The target is an Activator of Hsp90 ATPase homologue 1/2-like C-terminal domain-containing protein from Planctomycetota, possibly shown here as a single domain.

Target sequence: MTTINHTHSLEIKRTFNATSQQIYQAWMDPKIRQQWFAPNHEKMTCTACKIDPKVGGQFDLTMHDDETGEDHIAVGEFIELIDNQKIVFTWSWKNKPNLAKNTHITIQLTPSDGGKKTHMTFTHVGLPDEATRDDHMKGWQGCFKSLELLLDQ

Starting binder, a 67-residue minibinder: QPPPDATAAEKRRFYTKEAKAARKALRKTDKGSAEGKRYLRRYRRAAEQLERLNGGKPALFSLLYDD

Structure prediction before any mutation:
């Protein structure tokens, strides 16, 4: 009997010219998250951003494709929060659950350069196959480019 | 369209190129026009083929980039 499992993962390490508090708030404050959270901010807009920023709190995010009119809706729940250091949450595509359903994301923030910079390690586990993992890698890198642009102001 | 004997990888490259070309055309077109609707249908057909090649899993983000 072959066990089919969702064991594909990705990891992105990125350094931002921002404090760990700034990055933590960029993830957790819906007003800030909505400003940057799109895979390609020239072609997509975060049109809804609901975040209850506590353990057991839920989020519901809509990323609207401005070229095709399609919506991508992400939902999840926060599992672990350590202020300015760690964010763990589930991740599902509400309208496309076969792409990701109850996957897990871990964000770890490590201050550097006297706190002026932050190393972010982003891990997304539980993806169903290599092609889906690679597609998500492109999307997350686009989001983090948008975050970099926001923070470098 | 791809040749009948194309591999899955060759089909993926073909439909990715078709989807990206359709998106590029949409940027230059009034989306409510007959022309815009034709490009949107071309995009959706290509995206559907990629979804079938990926076991029913749509490509979300790979099609957003012009590379």
């Amino acid at each position: 009997m072959t066990t089919i499992n969702h064991t594909h993962s990705l990891e992105i390490k990125r350094t931002f010219n921002a404090t760990s508090q700034q990055i933590y708030q960029a993830w957790m404050d819906p007003k800030i998250r909505q400003q940057w959270f799109a895979p390609n901010h020239e072609k997509m807009t975060c049109t809804a951003c609901k975040i209850d920023p506590k353990v057991g709190g839920q989020f519901d995010l809509t990323m609207h494709d401005d070229e095709t009119g399609e919506d991508h809706i992400a939902v999840g729940e926060f599992i672990e929060l350590i202020d300015n250091q760690k964010i763990v949450f589930t991740w599902s595509w509400k309208n496309k659950p076969n792409l990701a359903k109850n996957t897990h994301i871990t964000i770890q923030l490590t201050p550097s350069d006297g706190g002026k910079k932050t190393h972010m390690t982003f891990t997304h586990v539980g993806l169903p196959d290599e092609a889906t993992r690679d597609d998500h890698m492109k999307g997350w890198q686009g989001c983090f480019k948008s975050l970099e642009l926001l923070l470098d102001q | 369209q791809p040749p009948p004997d194309a591999t899955a990888a060759e089909k993926r490259r073909f439909y990715t190129k078709e989807a990206k070309a359709a998106r590029k055309a949409l940027r230059k077109t009034d989306k409510g026009s007959a022309e815009g609707k034709r490009y949107l249908r071309r995009y959706r057909r290509a995206a559907e083929q990629l979804e079938r090649l990926n076991g029913g899993k749509p490509a979300l983000f790979s099609l957003l980039y012009d590379d």

Structures and binding effects in this document are both model predictions and should not be read as experimental findings.

The first candidate carried K57→R/L60→I, two mutations in the binder's C-terminal loop, and its modelled interface improved. K57 had packed on target residues N98, P128 and D129 and formed a salt bridge with D129. R57 kept the salt bridge and the contacts with N98 and P128, and its side chain added an H-bond to the backbone of N98. I60 still packed on H72, K96 and L99 but lost L60's contact with W93. Arginine's larger polar group may explain the gain, although the two mutations were not separated. This candidate became the working design.

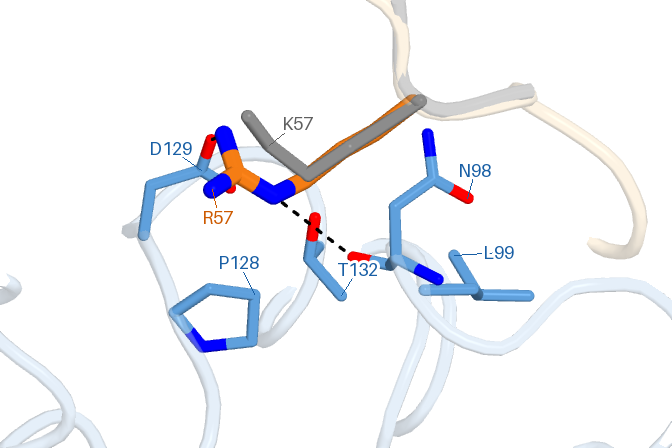
Close-up of K57→R, with the old side chain in gray, the new one in orange and target residues N98, L99, P128, D129 and T132 in blue. Here and below, any dashes link polar atoms that lie close in one sampled model; the text counts only contacts that most of the models share.

R27→Y/G56→Y paired a position in helix 1 with one in the loop, and the combination was predicted to be severely damaging. R27 had made a salt bridge with target E67, despite lying close to the like-charged K43, while G56 had formed a backbone H-bond to N98. The model found no reliable placement for the altered binder, so the new contacts are unknown. Tyrosine cannot replace arginine's charge opposite E67, which may have contributed, as may the added bulk at G56. The working design was retained.

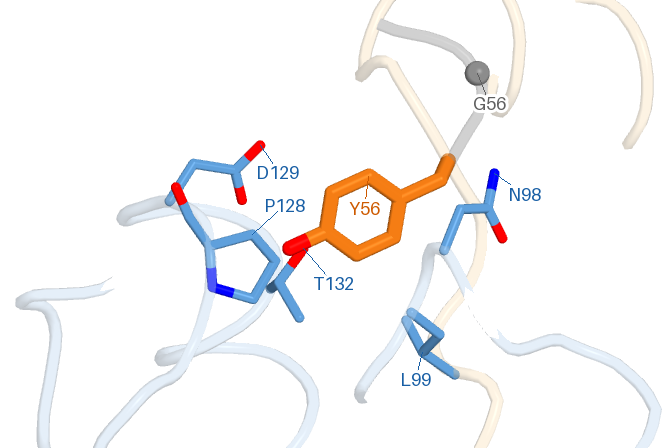
Close-up of G56→Y, with the variant laid onto the earlier design's pose and target residues N98, L99, P128, D129 and T132 shown.

In the next candidate, I60→R/F61→Y altered two neighbouring loop residues, and the modelled interface deteriorated greatly. I60 had packed on target H72, K96 and L99, and F61 on P39, W93, D135 and G139; both also made backbone H-bonds to D135. No dependable pose was returned. A plausible inference is that a positive charge at position 60 suited neither the nonpolar L99 nor the like-charged K96, but the share due to F61→Y is unknown. The working design did not change.

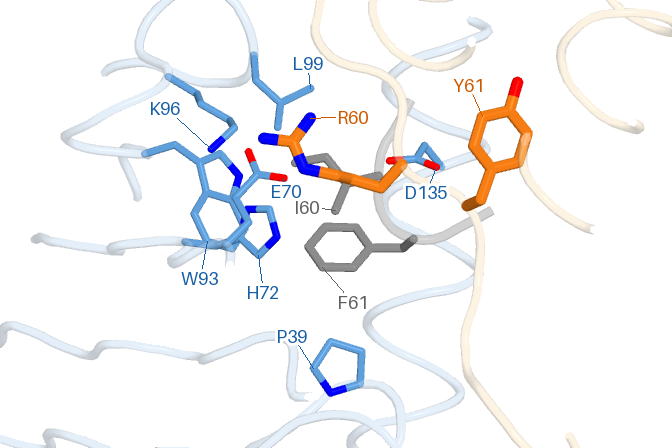
Close-up of F61→Y and I60→R, with the variant laid onto the earlier design's pose and target residues P39, E70, H72, W93, K96, L99 and D135 shown.

L40→M/P58→M placed methionine in helix 2 and in the loop. The pair was predicted to be tolerated, with essentially no change in rank. M40 packed on target T68 just as L40 had. M58 kept P58's contact with K96 but exchanged L99 for H72. Elsewhere, R23 gained packing on T68, Y43 an H-bond to E70, and I60 a contact with W93. Methionine is also nonpolar, which may be why both sites accommodated it. Without a gain, the candidate was not carried forward.

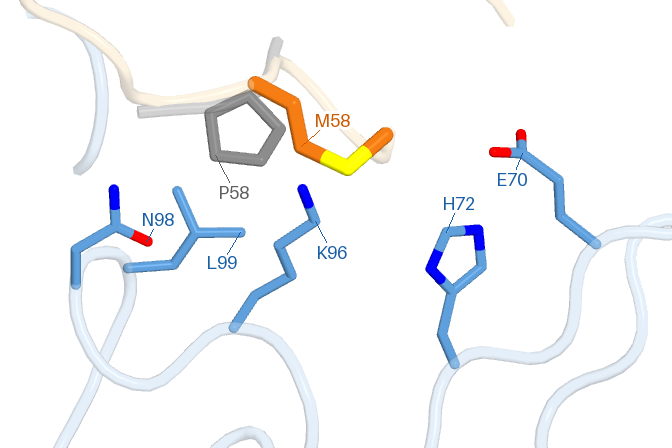
Close-up of P58→M, with target residues E70, H72, K96, N98 and L99 shown.

For L26→Y/S62→P, one mutation in helix 1 and one in the loop, the predicted effect was strongly damaging. L26 had made only marginal contact with target E67. S62 had done more, with both backbone and side-chain H-bonds to D135 and packing on K138. The altered complex could not be placed with confidence. Proline restricts the backbone and lacks serine's hydroxyl, so it may have disturbed the D135 contacts, though L26→Y could also have contributed. The working design stood.

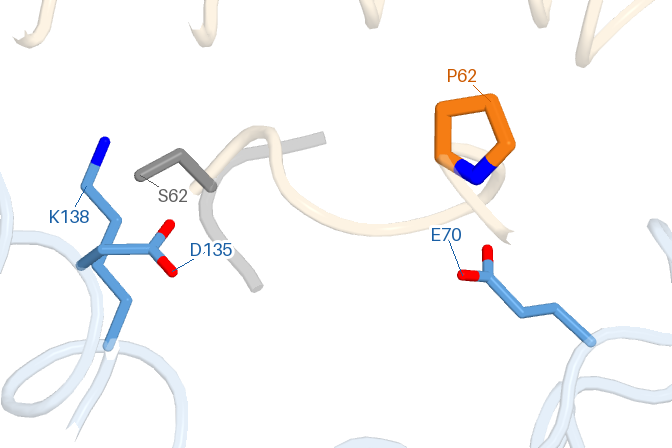
Close-up of S62→P, with the variant laid onto the earlier design's pose and target residues E70, D135 and K138 shown.

R57→M/A59→G changed two loop positions, and the modelled interface deteriorated. R57 had bonded to the backbone of target N98 and formed a salt bridge with D129; M57 packed on W93 and L99 instead. Residue 59 touched D135 only slightly, both as alanine and as glycine. Nearby, G56 lost its backbone H-bond to N98, and P58 and I60 lost their packing on L99. The loss of positive charge opposite D129 is a reasonable partial explanation. The working design was kept.

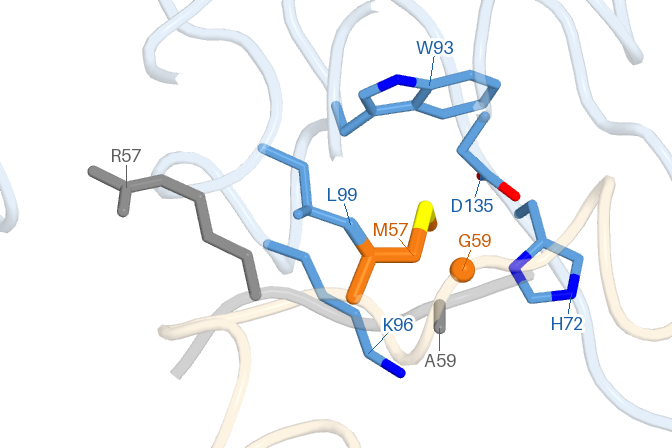
Close-up of R57→M and A59→G, with the old binder laid onto the new pose and target residues H72, W93, K96, L99 and D135 shown.

R27→G/F61→L shortened one side chain in helix 1 and replaced an aromatic one in the loop; the candidate was predicted to be far worse than the working design. G27 had no lasting target contact, so the salt bridge with E67 disappeared. L61 still packed on P39, D135 and G139, gained H136 and kept the backbone H-bond to D135, but lost W93. L26 gained packing on T68, while I60 lost L99. The missing charge pair and the missing aromatic ring may both have mattered, and the pair does not apportion blame. Neither mutation was adopted.

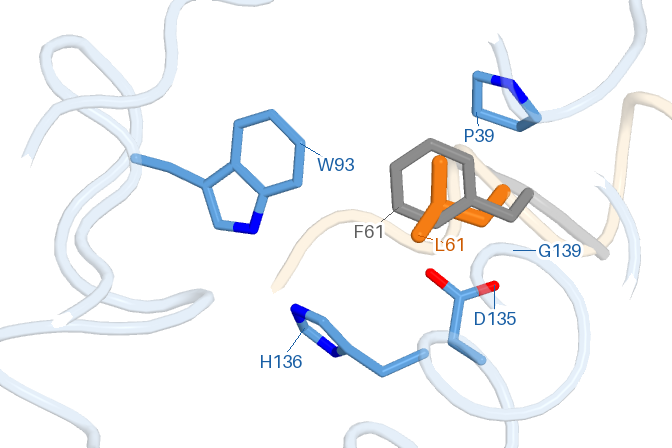
Close-up of F61→L, with target residues P39, W93, D135, H136 and G139 shown.

N54→D, a single mutation in helix 2, was predicted to be damaging. N54 had made slight contact with target D129 and A131; D54 retained only the slight contact with D129. R23 gained packing on T68, but this did not offset the decline. Since the mutation placed a negative charge near the acidic D129, repulsion is a likely reason. Asparagine stayed in the working design.

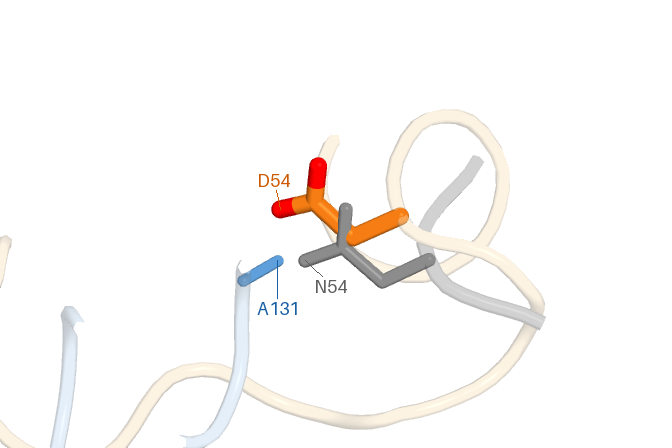
Close-up of N54→D, with target residue A131 shown.

L40→F/I60→F introduced phenylalanine in helix 2 and in the loop, and the modelled interface deteriorated greatly. F40 still packed on target T68 and added E70. F60 kept the backbone H-bond to D135 and the contact with H72, but traded K96 and L99 for M44 and W93. The new contacts do not by themselves account for so large a decline; the extra bulk may have fitted poorly at one or both sites. The working design was unchanged.

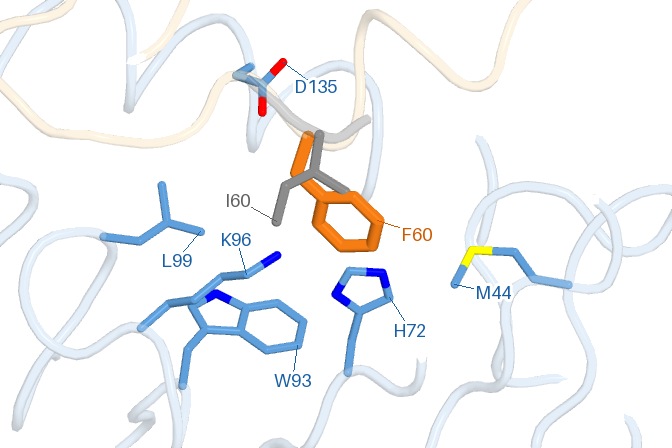
Close-up of I60→F, with target residues M44, H72, W93, K96, L99 and D135 shown.

L40→E/Y43→Q replaced two helix 2 residues with polar ones, and the result was predicted to be highly damaging. Both L40 and Y43 had packed on target T68, and no trustworthy pose emerged to show what took their place. T68 lies in an acidic stretch that includes E67 and E70, so a negative charge at position 40 was probably unfavorable. The effect of Y43→Q cannot be separated from it. The pair was discarded.

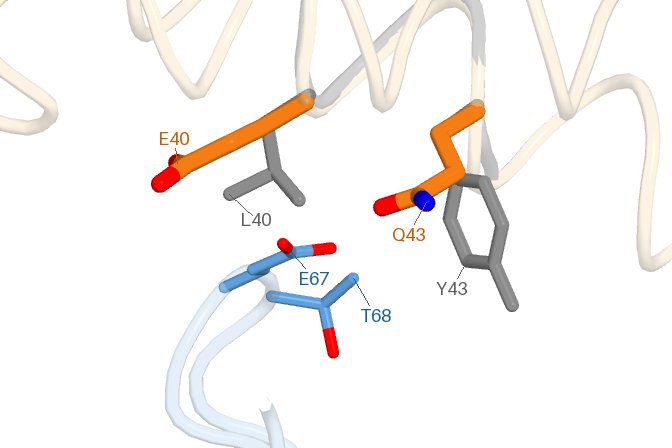
Close-up of Y43→Q and L40→E, with the variant laid onto the earlier design's pose and target residues E67 and T68 shown.

With R23→K/F61→K, lysine entered both helix 1 and the loop, and the modelled interface deteriorated severely. R23 had formed salt bridges with target D65 and E67, while F61 had packed on P39, W93, D135 and G139. The resulting arrangement was too uncertain to read. R23→K preserved the positive charge, whereas F61→K removed an aromatic ring from a site that includes W93, so the latter is the more obvious suspect, though not a proven one. The working design remained in place.

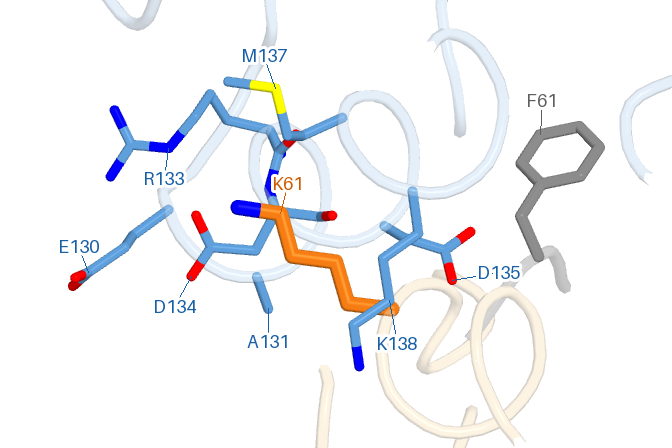
Close-up of F61→K, with the variant laid onto the earlier design's pose and target residues E130, A131, R133, D134, D135, M137 and K138 shown.

L26→F/F61→K combined the same loop mutation with a different helix 1 partner and was likewise predicted to be far worse. L26 had only brushed target E67, whereas F61 had supplied the broad contact described above. The model again gave no settled pose. The shared result is consistent with lysine being unsuitable at position 61, but neither candidate tested F61→K alone. Nothing was carried forward.

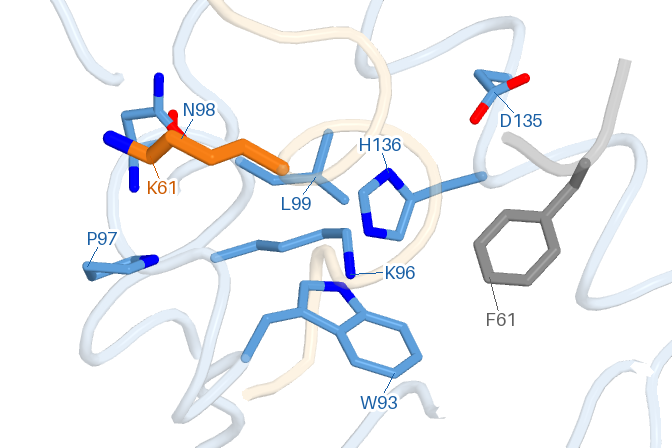
Close-up of F61→K, with the variant laid onto the earlier design's pose and target residues W93, K96, P97, N98, L99, D135 and H136 shown.

A59→Y/S62→K altered two loop residues near target D135 and was predicted to be advantageous. A59 had barely reached D135, while Y59 packed on it. K62 lost serine's side-chain H-bond to D135 but kept the backbone H-bond and the packing on K138; Y65 lost its own contact with K138. The larger surface of tyrosine may have helped, but the contacts do not show how the gain divides between the two mutations. Both entered the working design.

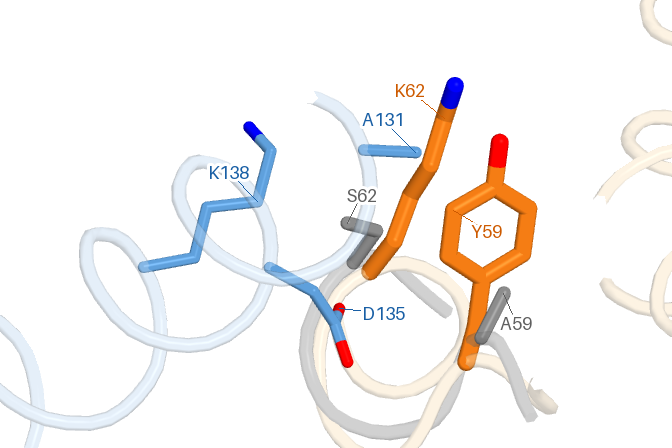
Close-up of S62→K and A59→Y, with target residues A131, D135 and K138 shown.

F61→M/D66→A changed two loop residues, and the modelled interface deteriorated greatly. F61 had packed on target P39, W93, D135, H136 and G139, and D66 had formed a salt bridge with K43. The new contacts could not be assigned reliably. Alanine cannot pair with K43, and methionine lacks an aromatic ring; either loss could have contributed. The working design kept both original residues.

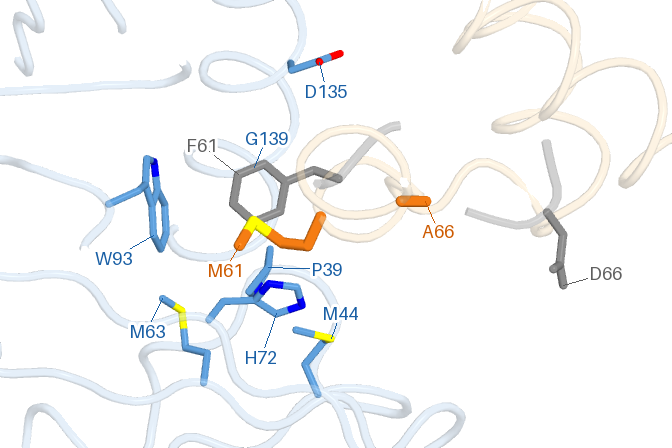
Close-up of F61→M and D66→A, with target residues P39, M44, M63, H72, W93, D135 and G139 shown.

R27→N/P58→H joined a helix 1 mutation to one in the loop, with a strongly damaging predicted effect. R27 had maintained its salt bridge with target E67, and P58 had packed on K96 and L99. No firm pose was available for N27 or H58. Uncharged asparagine cannot replace the salt bridge, which may explain part of the decline; the contribution of histidine is unresolved. The candidate was set aside.

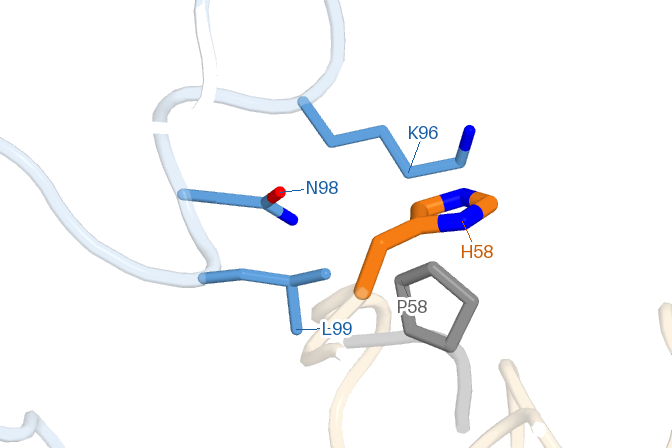
Close-up of P58→H, with the variant laid onto the earlier design's pose and target residues K96, N98 and L99 shown.

L26→Y/L64→Y put tyrosine in helix 1 and near the end of the loop, and was predicted to be far worse than the working design. L26 touched target E67 and T68 only lightly. L64 packed on P39, N40, K43 and M44 and made a backbone H-bond to K43. The placement of the mutated binder was not reliable. Tyrosine's greater size and polarity may have been a poor match for L64's site, but L26→Y remains a possible contributor. The working design was untouched.

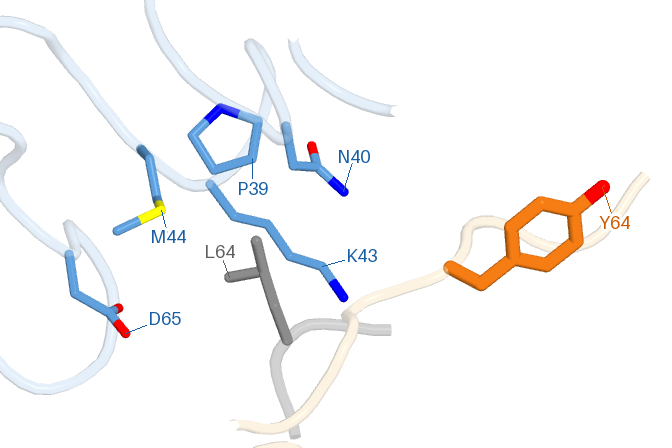
Close-up of L64→Y, with the variant laid onto the earlier design's pose and target residues P39, N40, K43, M44 and D65 shown.

R23→W/Y65→H exchanged a charged helix 1 residue and an aromatic loop residue, and the modelled interface deteriorated severely. R23 had paired with target D65 and E67. The side chain of Y65 had made an H-bond to the backbone of P39 and packed on N40. How W23 and H65 would sit was left unresolved. Tryptophan's lack of positive charge opposite two acidic residues offers one likely reason, with the role of Y65→H undetermined. Neither mutation was retained.

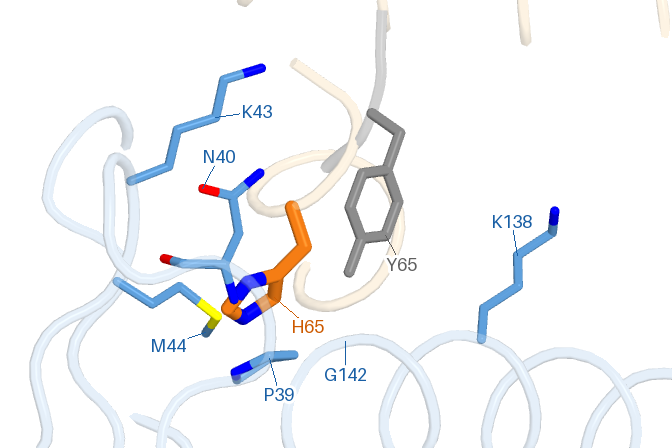
Close-up of Y65→H, with the variant laid onto the earlier design's pose and target residues P39, N40, K43, M44, K138 and G142 shown.

R44→G/N54→S modified two helix 2 positions and was predicted to be highly damaging. Their earlier contacts were slight: R44 with target T68, and N54 with D129 and A131. Such small contacts do not explain the size of the decline, and no confident new arrangement was available. Glycine can make a helix more flexible, so an effect on the binder's own structure is possible. The working design was preserved.

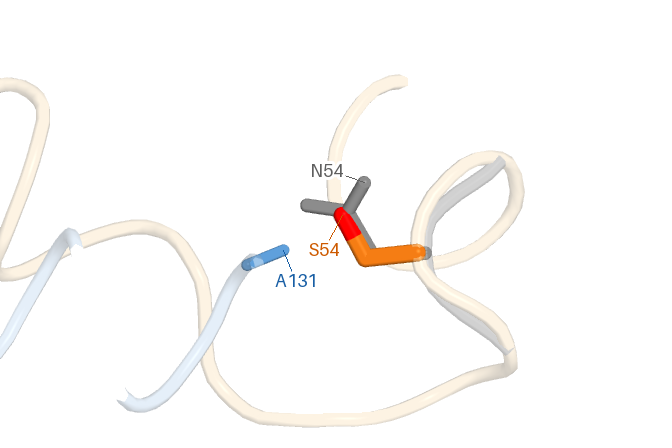
Close-up of N54→S, with the variant laid onto the earlier design's pose and target residue A131 shown.

Y59→I, a single loop mutation, was predicted to be advantageous. I59 only grazed target D135, whereas Y59 had packed on it. Meanwhile, I60 gained packing on K96, L64 a backbone H-bond to N40, and Y65 packing on K138. The smaller side chain may have let its neighbours settle better, but the contacts do not prove this. The candidate became the working design.

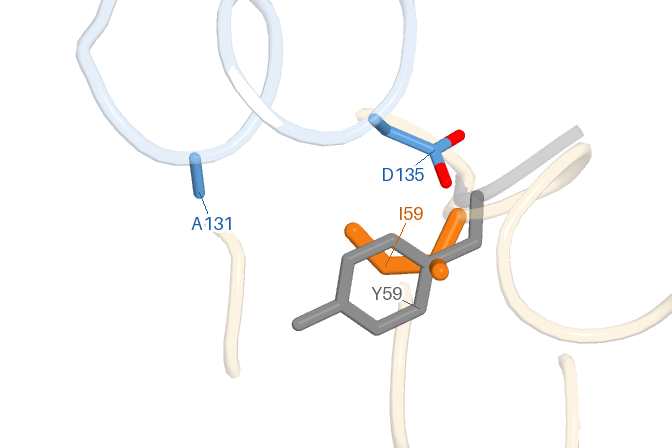
Close-up of Y59→I, with target residues A131 and D135 shown.

That last candidate was the best overall, and it was predicted to be far better than the starting binder. It differed by four mutations: K57→R, A59→I, L60→I and S62→K.

Final sequence: QPPPDATAAEKRRFYTKEAKAARKALRKTDKGSAEGKRYLRRYRRAAEQLERLNGGRPIIFKLLYDD

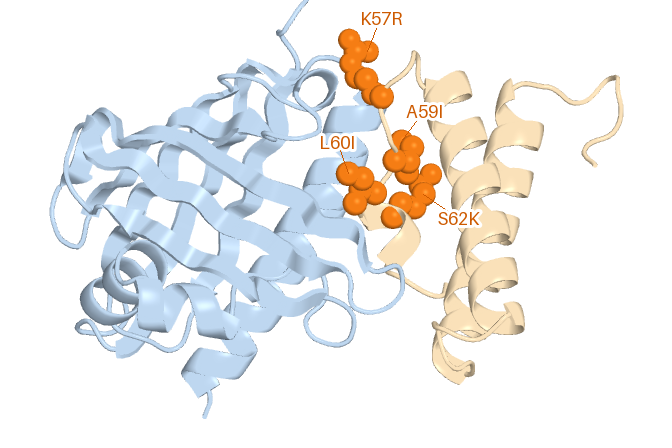
The whole final complex, with the target in pale blue, the binder in pale orange and the side chains that differ from the start as orange spheres.

Taken together, the predictions favor a binder that meets this target with charge at the edges and a largely nonpolar loop between them. In helix 1, R23 and R27 suit the acidic D65 and E67. Replacements at both positions accompanied large declines, but always alongside another mutation, so their individual costs are uncertain. In helix 2, L40 and Y43 pack on T68. Methionine at position 40 was tolerated in a pair, whereas phenylalanine and glutamate appeared only in much poorer pairs.

The loop carries the most varied contacts. Position 57 favors a positive side chain that can pair with D129, and arginine may add a useful H-bond to N98. Position 58 favors a compact nonpolar residue near K96 and L99, with methionine tolerated. Position 60 appears to favor isoleucine over arginine or phenylalanine, though none was tested there alone. F61 looks especially important beside P39, W93 and D135: tyrosine, leucine, lysine and methionine all appeared in far worse candidates, each with a partner. L64, Y65 and D66 are best kept as a nonpolar residue, an aromatic that can H-bond to P39, and an acid facing K43, although their replacements were also tested only in pairs.

The clearest lessons come from the mutations made alone. A negative charge at position 54, near D129, is best avoided, and isoleucine is favored over tyrosine at position 59 even though it touches the target less. Lysine at position 62 was compatible with improvement, while proline there belonged to a much poorer pair. More contact at one residue, then, did not always mean a better predicted interface.